The surface this binder covers is a mostly greasy patch of helix and loop, with a few polar side chains around it. It belongs to a 4Fe-4S dicluster domain-containing protein from the TACK group of archaea.

The target sequence: MEMVKKLVYYPEKCSGCRICMLECVLNHNGAINYSRSRIRIREDKEKVLQVAEVCVQCEESPCIDACPENALSKDGLGRIVIDKEKCILCGSCANSCPYHGITLDKEGKELLICDLCGGDPACAKWCPTGAMTYQEVTDENLEEVKTQRGKMVEAWKSIYSILK

The starting binder: DIEDFIFEILGKLNFDDDDKDIDILIDILFILQKYKIKNKDVFKQKFKNIIKKADNPRIRGLVRLVIRLLEKQKDW

Co-folded model of the target and the binder:
Amino acid sequence: MEMVKKLVYYPEKCSGCRICMLECVLNHNGAINYSRSRIRIREDKEKVLQVAEVCVQCEESPCIDACPENALSKDGLGRIVIDKEKCILCGSCANSCPYHGITLDKEGKELLICDLCGGDPACAKWCPTGAMTYQEVTDENLEEVKTQRGKMVEAWKSIYSILK
Amino acid sequence: DIEDFIFEILGKLNFDDDDKDIDILIDILFILQKYKIKNKDVFKQKFKNIIKKADNPRIRGLVRLVIRLLEKQKDW
């Protein structure tokens, strides 16, 4: 049985520095920008809240179920892989993700999703506070991992809350 | 000269105002993306010295990123 490592994000440790975004683009594209990043930091300065939008390789994978062309699958690293020949760029996968881990690039020509940098994710490697980690997820720690994912969803809702 | 400009704004790092230092380092990252640097080893050493002075892990993280970007410029 292969041990599966996944991104585990701790919102309470995140400083909002966006180094993860820059490291992601540097590692994938050899360039510095925010637009090609497969992880995004959202922030509400008044509430002093920030959260990462990134694929966490969740077990449920609603993005796969949402794709009308069946273009998404999982590989041996647990990464969501998009078949560009089947994909019609409709964004149904992005709309289905509770962690907001899939985005359309600014030119509208490619869906961006974390590929774990092939097994050595730069965002986890270089996070200065330890908010983003890359760790084994087993039956023993799955409840903790789900708790952190719940915090991630709740932080996102708090930033984008329209509540009275 | 772009290298003189980078050197000048590096002199504005004071490590008492983390937000200002972060803005300066981000500006340097974007400059290094646009402009090729001849004296890479000189700048890498200056950034390594800055890591030793910085207490804020966000600043240290940005400086490490600057150093790695300088190392990747060989392909420009």

On the target, I19, L22, E23, L26 and W126 lie in helices, while S15, C17, the stretch from G30 to Y34, P128 and T129 lie in loops. The binder meets them with helices 2 and 4. Every structure and outcome we discuss is computed rather than measured, with each mutation judged by how a model rates the predicted interface. Each variant changes one binder residue in the parent sequence, the best design up to that point.

## Variant 1: I22->M

We begin in the binder's helix 2 with I22->M. The isoleucine has no steady contact with the target.

Predicted binding is much stronger, and this becomes the parent sequence. Methionine just brushes target C17. Its longer, flexible side chain may reach where isoleucine cannot, though so light a touch hardly explains so large a gain.

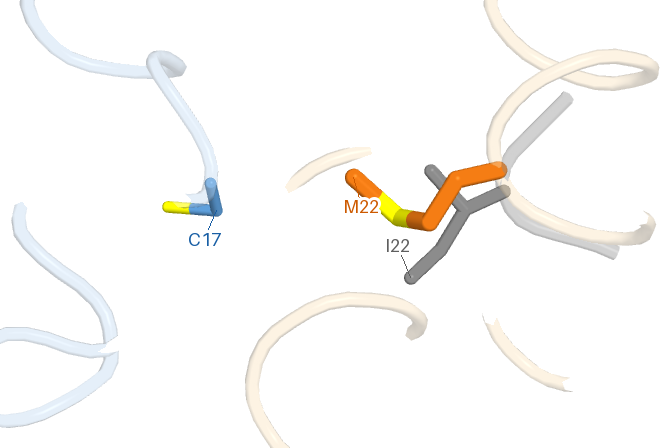
I22->M near target C17, with the old side chain gray, the new one orange and target residues blue. Dashes in these pictures mark polar contacts in a single prediction; some don't hold up in repeat predictions, and the text doesn't count them.

## Variant 2: W76->Q

W76->Q changes the binder's terminal residue, a loop tryptophan with no lasting hold on the target.

Predicted binding is essentially unchanged, so the parent sequence stays. Glutamine makes no steady contact either, which suggests the position lies outside the interface.

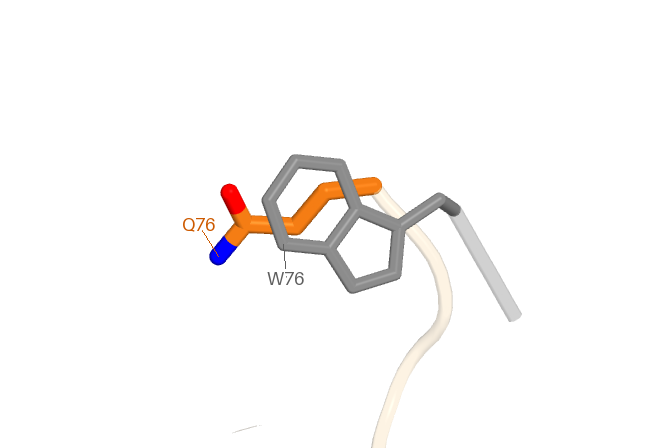
W76->Q, with no target residue close enough to be drawn.

## Variant 3: R58->E

R58->E reverses a charge in helix 4, where the arginine rests against target S15 and C17.

The variant is predicted to bind about as well as the parent and is not kept. Glutamate preserves both contacts and adds a hydrogen bond to S15. These neighbors carry no formal charge, so either sign may serve.

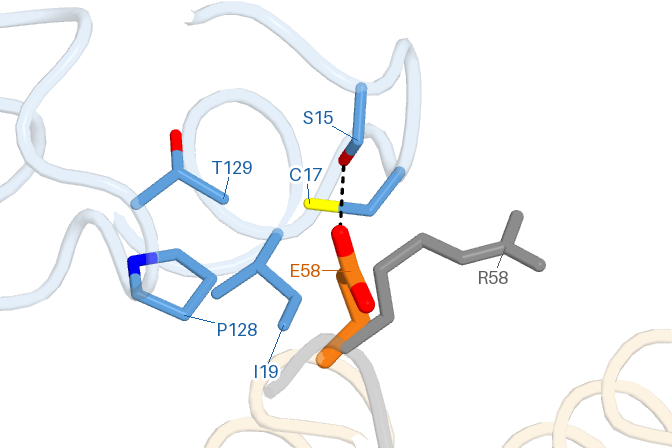
R58->E with target S15, C17, I19, P128 and T129.

## Variant 4: F30->Y

F30->Y adds a hydroxyl to a helix 2 ring that lies against target I32 and N33.

This is predicted to destabilize the complex greatly, and we keep phenylalanine. Tyrosine holds I32 but loses N33, while binder L29 settles against target I32 and binder L65 against target L26. The polar tip may be hard to accommodate, shifting the fit.

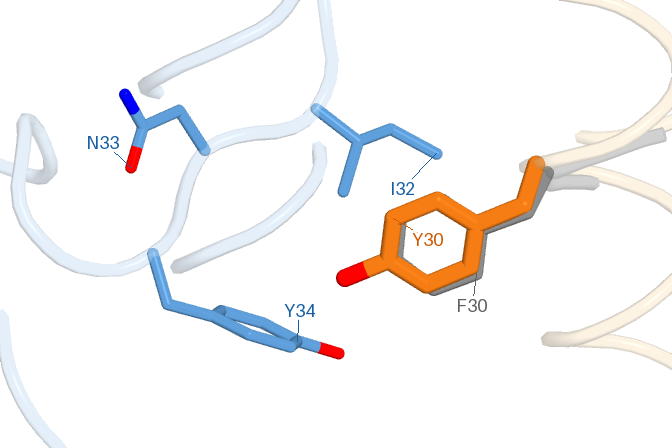
F30->Y with target I32, N33 and Y34.

## Variant 5: R68->F

In helix 4, binder R68 forms a salt bridge with target E23 and leans on W126. We try R68->F.

Predicted binding is far weaker, and the mutation is dropped. The model cannot place the binder with confidence. A ring might suit the tryptophan, but it cannot pair with glutamate, and that is the likely cost.

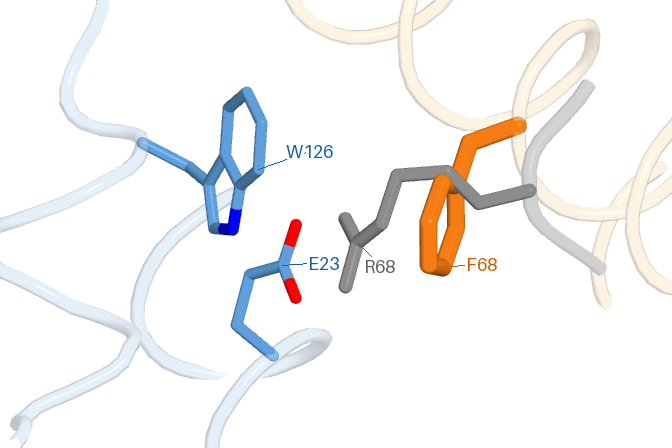
R68->F with target E23 and W126.

## Variant 6: L65->I

L65->I moves a side-chain branch closer to the backbone of helix 4. The leucine sits against target L22.

The variant is predicted to bind much more weakly, so leucine stays. Isoleucine touches L22 and E23, and binder L29, R58 and R64 pick up target L22, P128 and W126, respectively. But binder L62 loses target I19, and binder R68 loses W126. The altered shape seems to reseat the helix less favorably.

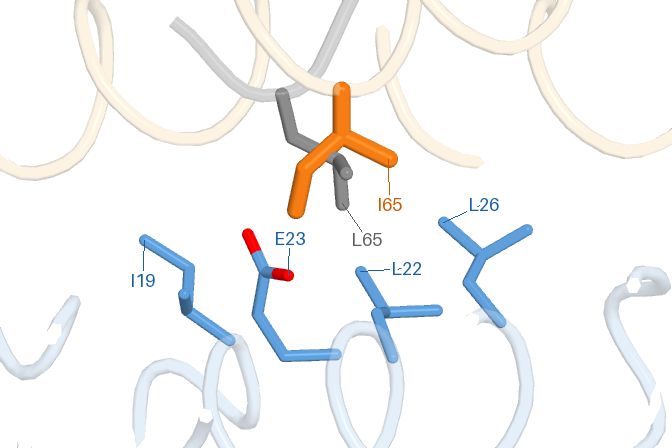
L65->I with target I19, L22, E23 and L26.

## Variant 7: L62->F

About a turn earlier, binder L62 nestles against target I19. The mutation is L62->F.

Predicted binding is much weaker, and we leave the parent as it is. No reliable arrangement of the complex emerges. Both residues are hydrophobic, so the trouble is probably the bulk and rigidity of the ring.

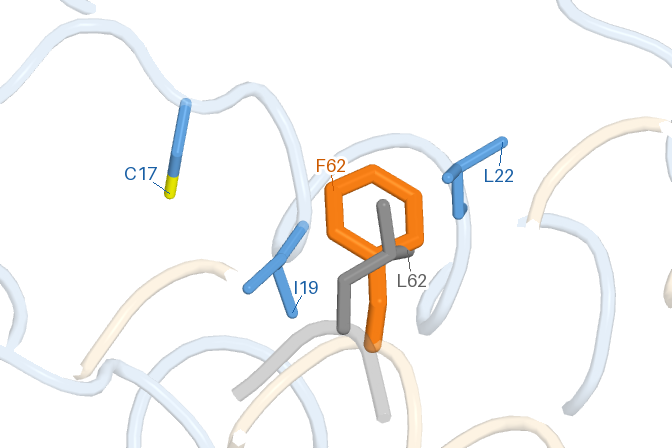
L62->F with target C17, I19 and L22.

## Variant 8: F30->R

F30->R puts a charged chain in place of the helix 2 ring that covers target I32 and N33.

The change is predicted to destabilize the complex severely and is discarded. The binder's position becomes uncertain. Taken with tyrosine, this suggests that the site prefers a wholly nonpolar side chain.

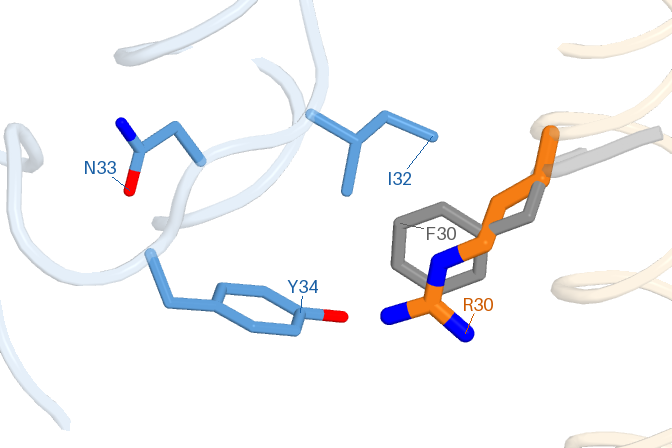
F30->R with target I32, N33 and Y34.

## Variant 9: Q33->F

Binder Q33, in helix 2, touches target A31 and I32 and hydrogen-bonds to the backbone of I32. Here we make Q33->F.

This variant is predicted to bind far more weakly, so glutamine remains. The model finds no convincing way to dock it. Phenylalanine cannot make that hydrogen bond and may also crowd the loop.

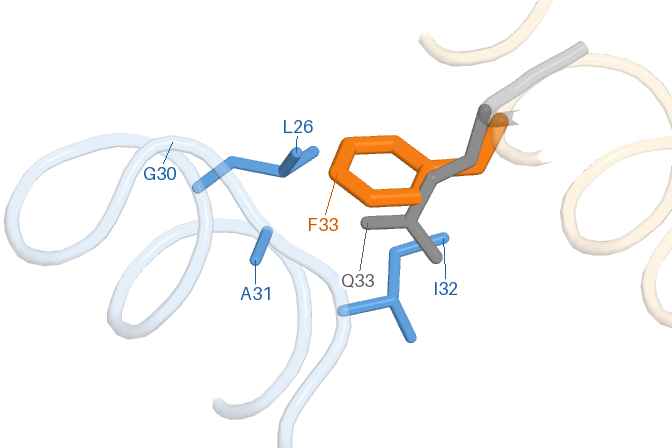
Q33->F with target L26, G30, A31 and I32.

## Variant 10: R68->I

R68->I places a compact hydrophobic residue in helix 4, where arginine pairs with target E23 and contacts W126.

Predicted binding is again far weaker, and the parent stands. The placement is unreliable, as with phenylalanine. Both replacements remove the positive charge, which points to the salt bridge, though arginine's reach may matter too.

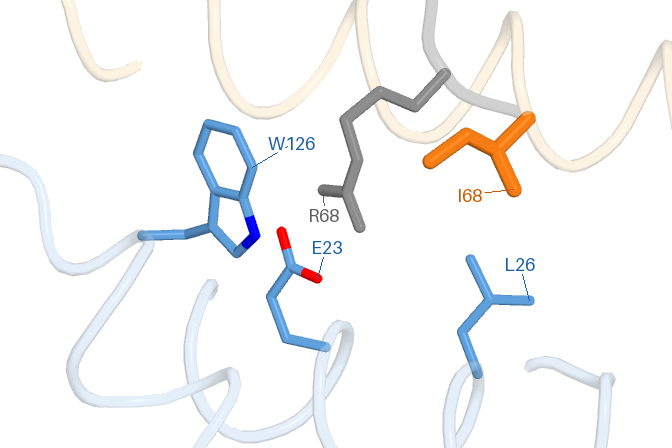
R68->I with target E23, L26 and W126.

## Variant 11: Q33->I

With Q33->I, a branched hydrocarbon replaces the binder glutamine that touches target A31 and bonds to the I32 backbone.

The mutation is predicted to destabilize the complex greatly and is set aside. No well-defined complex appears. Isoleucine is smaller than phenylalanine, so ring bulk is unlikely to be the whole problem here.

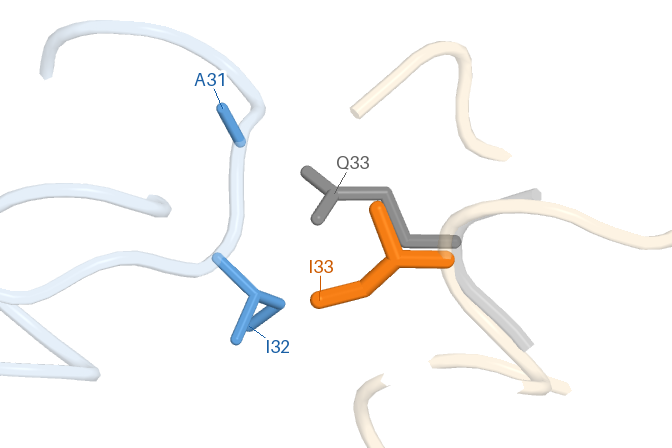
Q33->I with target A31 and I32, the variant laid onto the earlier design's pose.

## Variant 12: P57->V

P57->V changes a helix 4 proline that meets target P128.

Predicted binding hardly moves, and proline is retained. Valine makes the same contact, so a small nonpolar side chain appears sufficient.

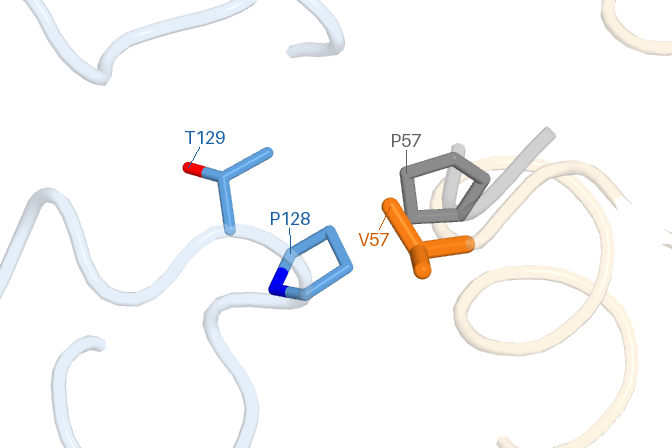
P57->V with target P128 and T129.

## Variant 13: Q33->M

Q33->M offers an unbranched chain of similar length to the binder's glutamine, which lies along target A31 and I32 and bonds to the latter's backbone.

The variant is predicted to bind much more weakly and goes no further. Once again the docking is uncertain. Phenylalanine, isoleucine and methionine differ in shape but all lack the amide, so this loop probably favors a polar partner.

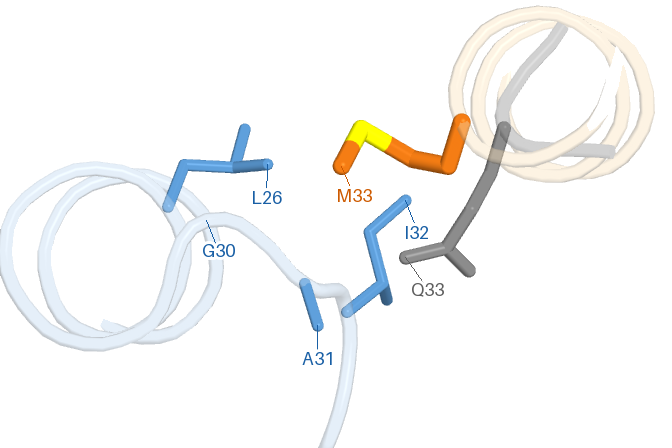
Q33->M with target L26, G30, A31 and I32.

## Variant 14: L29->W

Binder L29, in helix 2, only grazes target L22 and I32. L29->W gives it a large aromatic side chain.

Predicted binding is far weaker, and the parent is unchanged. The model settles on no trustworthy binding mode. A light contact need not mean spare room, and tryptophan may simply not fit.

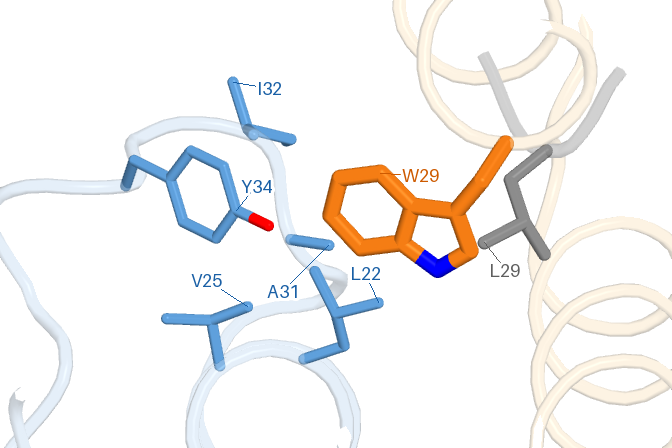
L29->W with target L22, V25, A31, I32 and Y34.

## Variant 15: K72->I

K72->I replaces a helix 4 lysine in faint contact with target L26.

This is predicted to destabilize the complex substantially, so lysine stays. Isoleucine does sit more firmly on L26, and binder F30 gains target Y34, but binder R58 loses target S15 and binder R68 loses W126. A closer local fit may come at the expense of the rest of the helix.

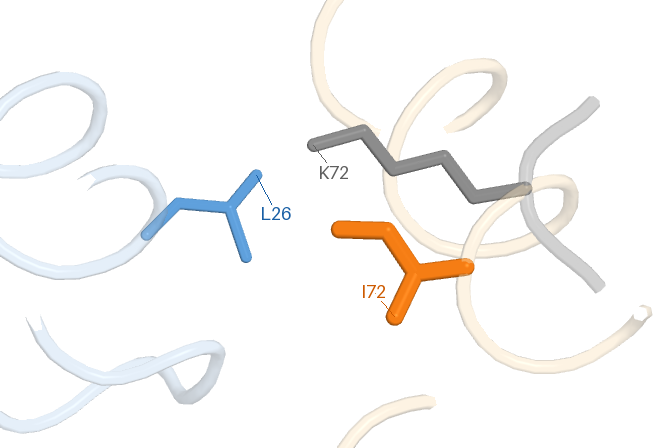
K72->I with target L26.

## Variant 16: L29->Y

L29->Y brings a ring with a polar tip to the helix 2 position where leucine skims target L22 and I32.

The variant is predicted to bind far more weakly and is not adopted. Its placement is doubtful, as with tryptophan, and crowding is a plausible cause for both.

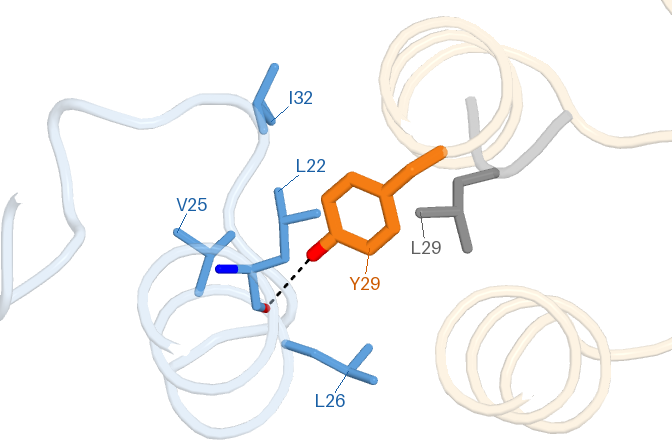
L29->Y with target L22, V25, L26 and I32.

## Variant 17: L29->A

L29->A trims that same binder leucine, lightly touching target L22 and I32, to a methyl group.

Predicted binding is much stronger, and this becomes the parent sequence. Alanine itself only brushes I32, but binder F30 now reaches target Y34 and binder L69 reaches target L26. Removing bulk probably lets both helices settle closer, which also fits the results with the aromatic rings.

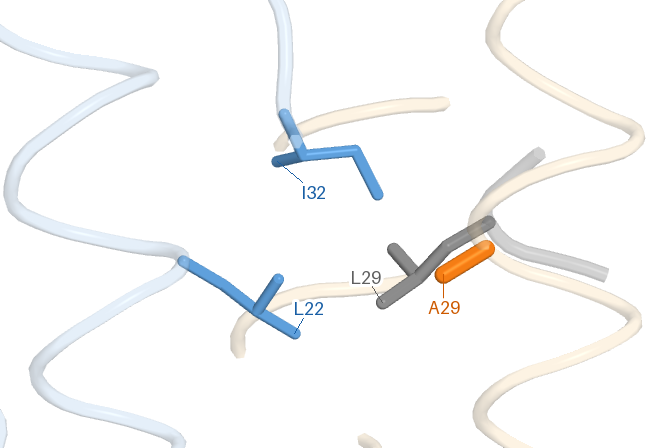
L29->A with target L22 and I32.

## The resulting design

The best design overall carries I22->M and L29->A. It is predicted to bind much more tightly than the starting binder, and its interface is modelled with confidence.

Its sequence: DIEDFIFEILGKLNFDDDDKDMDILIDIAFILQKYKIKNKDVFKQKFKNIIKKADNPRIRGLVRLVIRLLEKQKDW

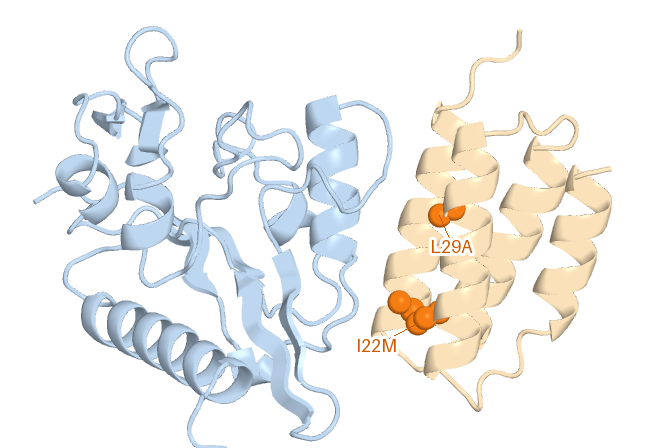
The final complex, with the target pale blue, the binder pale orange and the side chains changed by I22->M and L29->A as orange spheres.

## What this target wants

The predictions favor a closely fitted hydrophobic face with a few polar residues around it. On the binder's helix 2, that means methionine at 22 against target C17, a small alanine at 29, and phenylalanine at 30 against target I32, N33 and Y34. Glutamine is preferred at 33, beside target A31 and I32, although its backbone hydrogen bond is not seen in the final model.

On helix 4, they favor leucines at 62 and 65 against target I19 and L22, arginine at 68 for target E23 and W126, and lysine at 72 beside target L26. Binder L69 touches target L26 and I32 but was never varied. Binder positions 57, 58 and 76 tolerate the substitutions tried.

The changes to avoid, by these predictions, are aromatic bulk at binder positions 29 and 62, polar groups at 30, hydrophobic replacements at 33 and 68, and isoleucine at 65 or 72.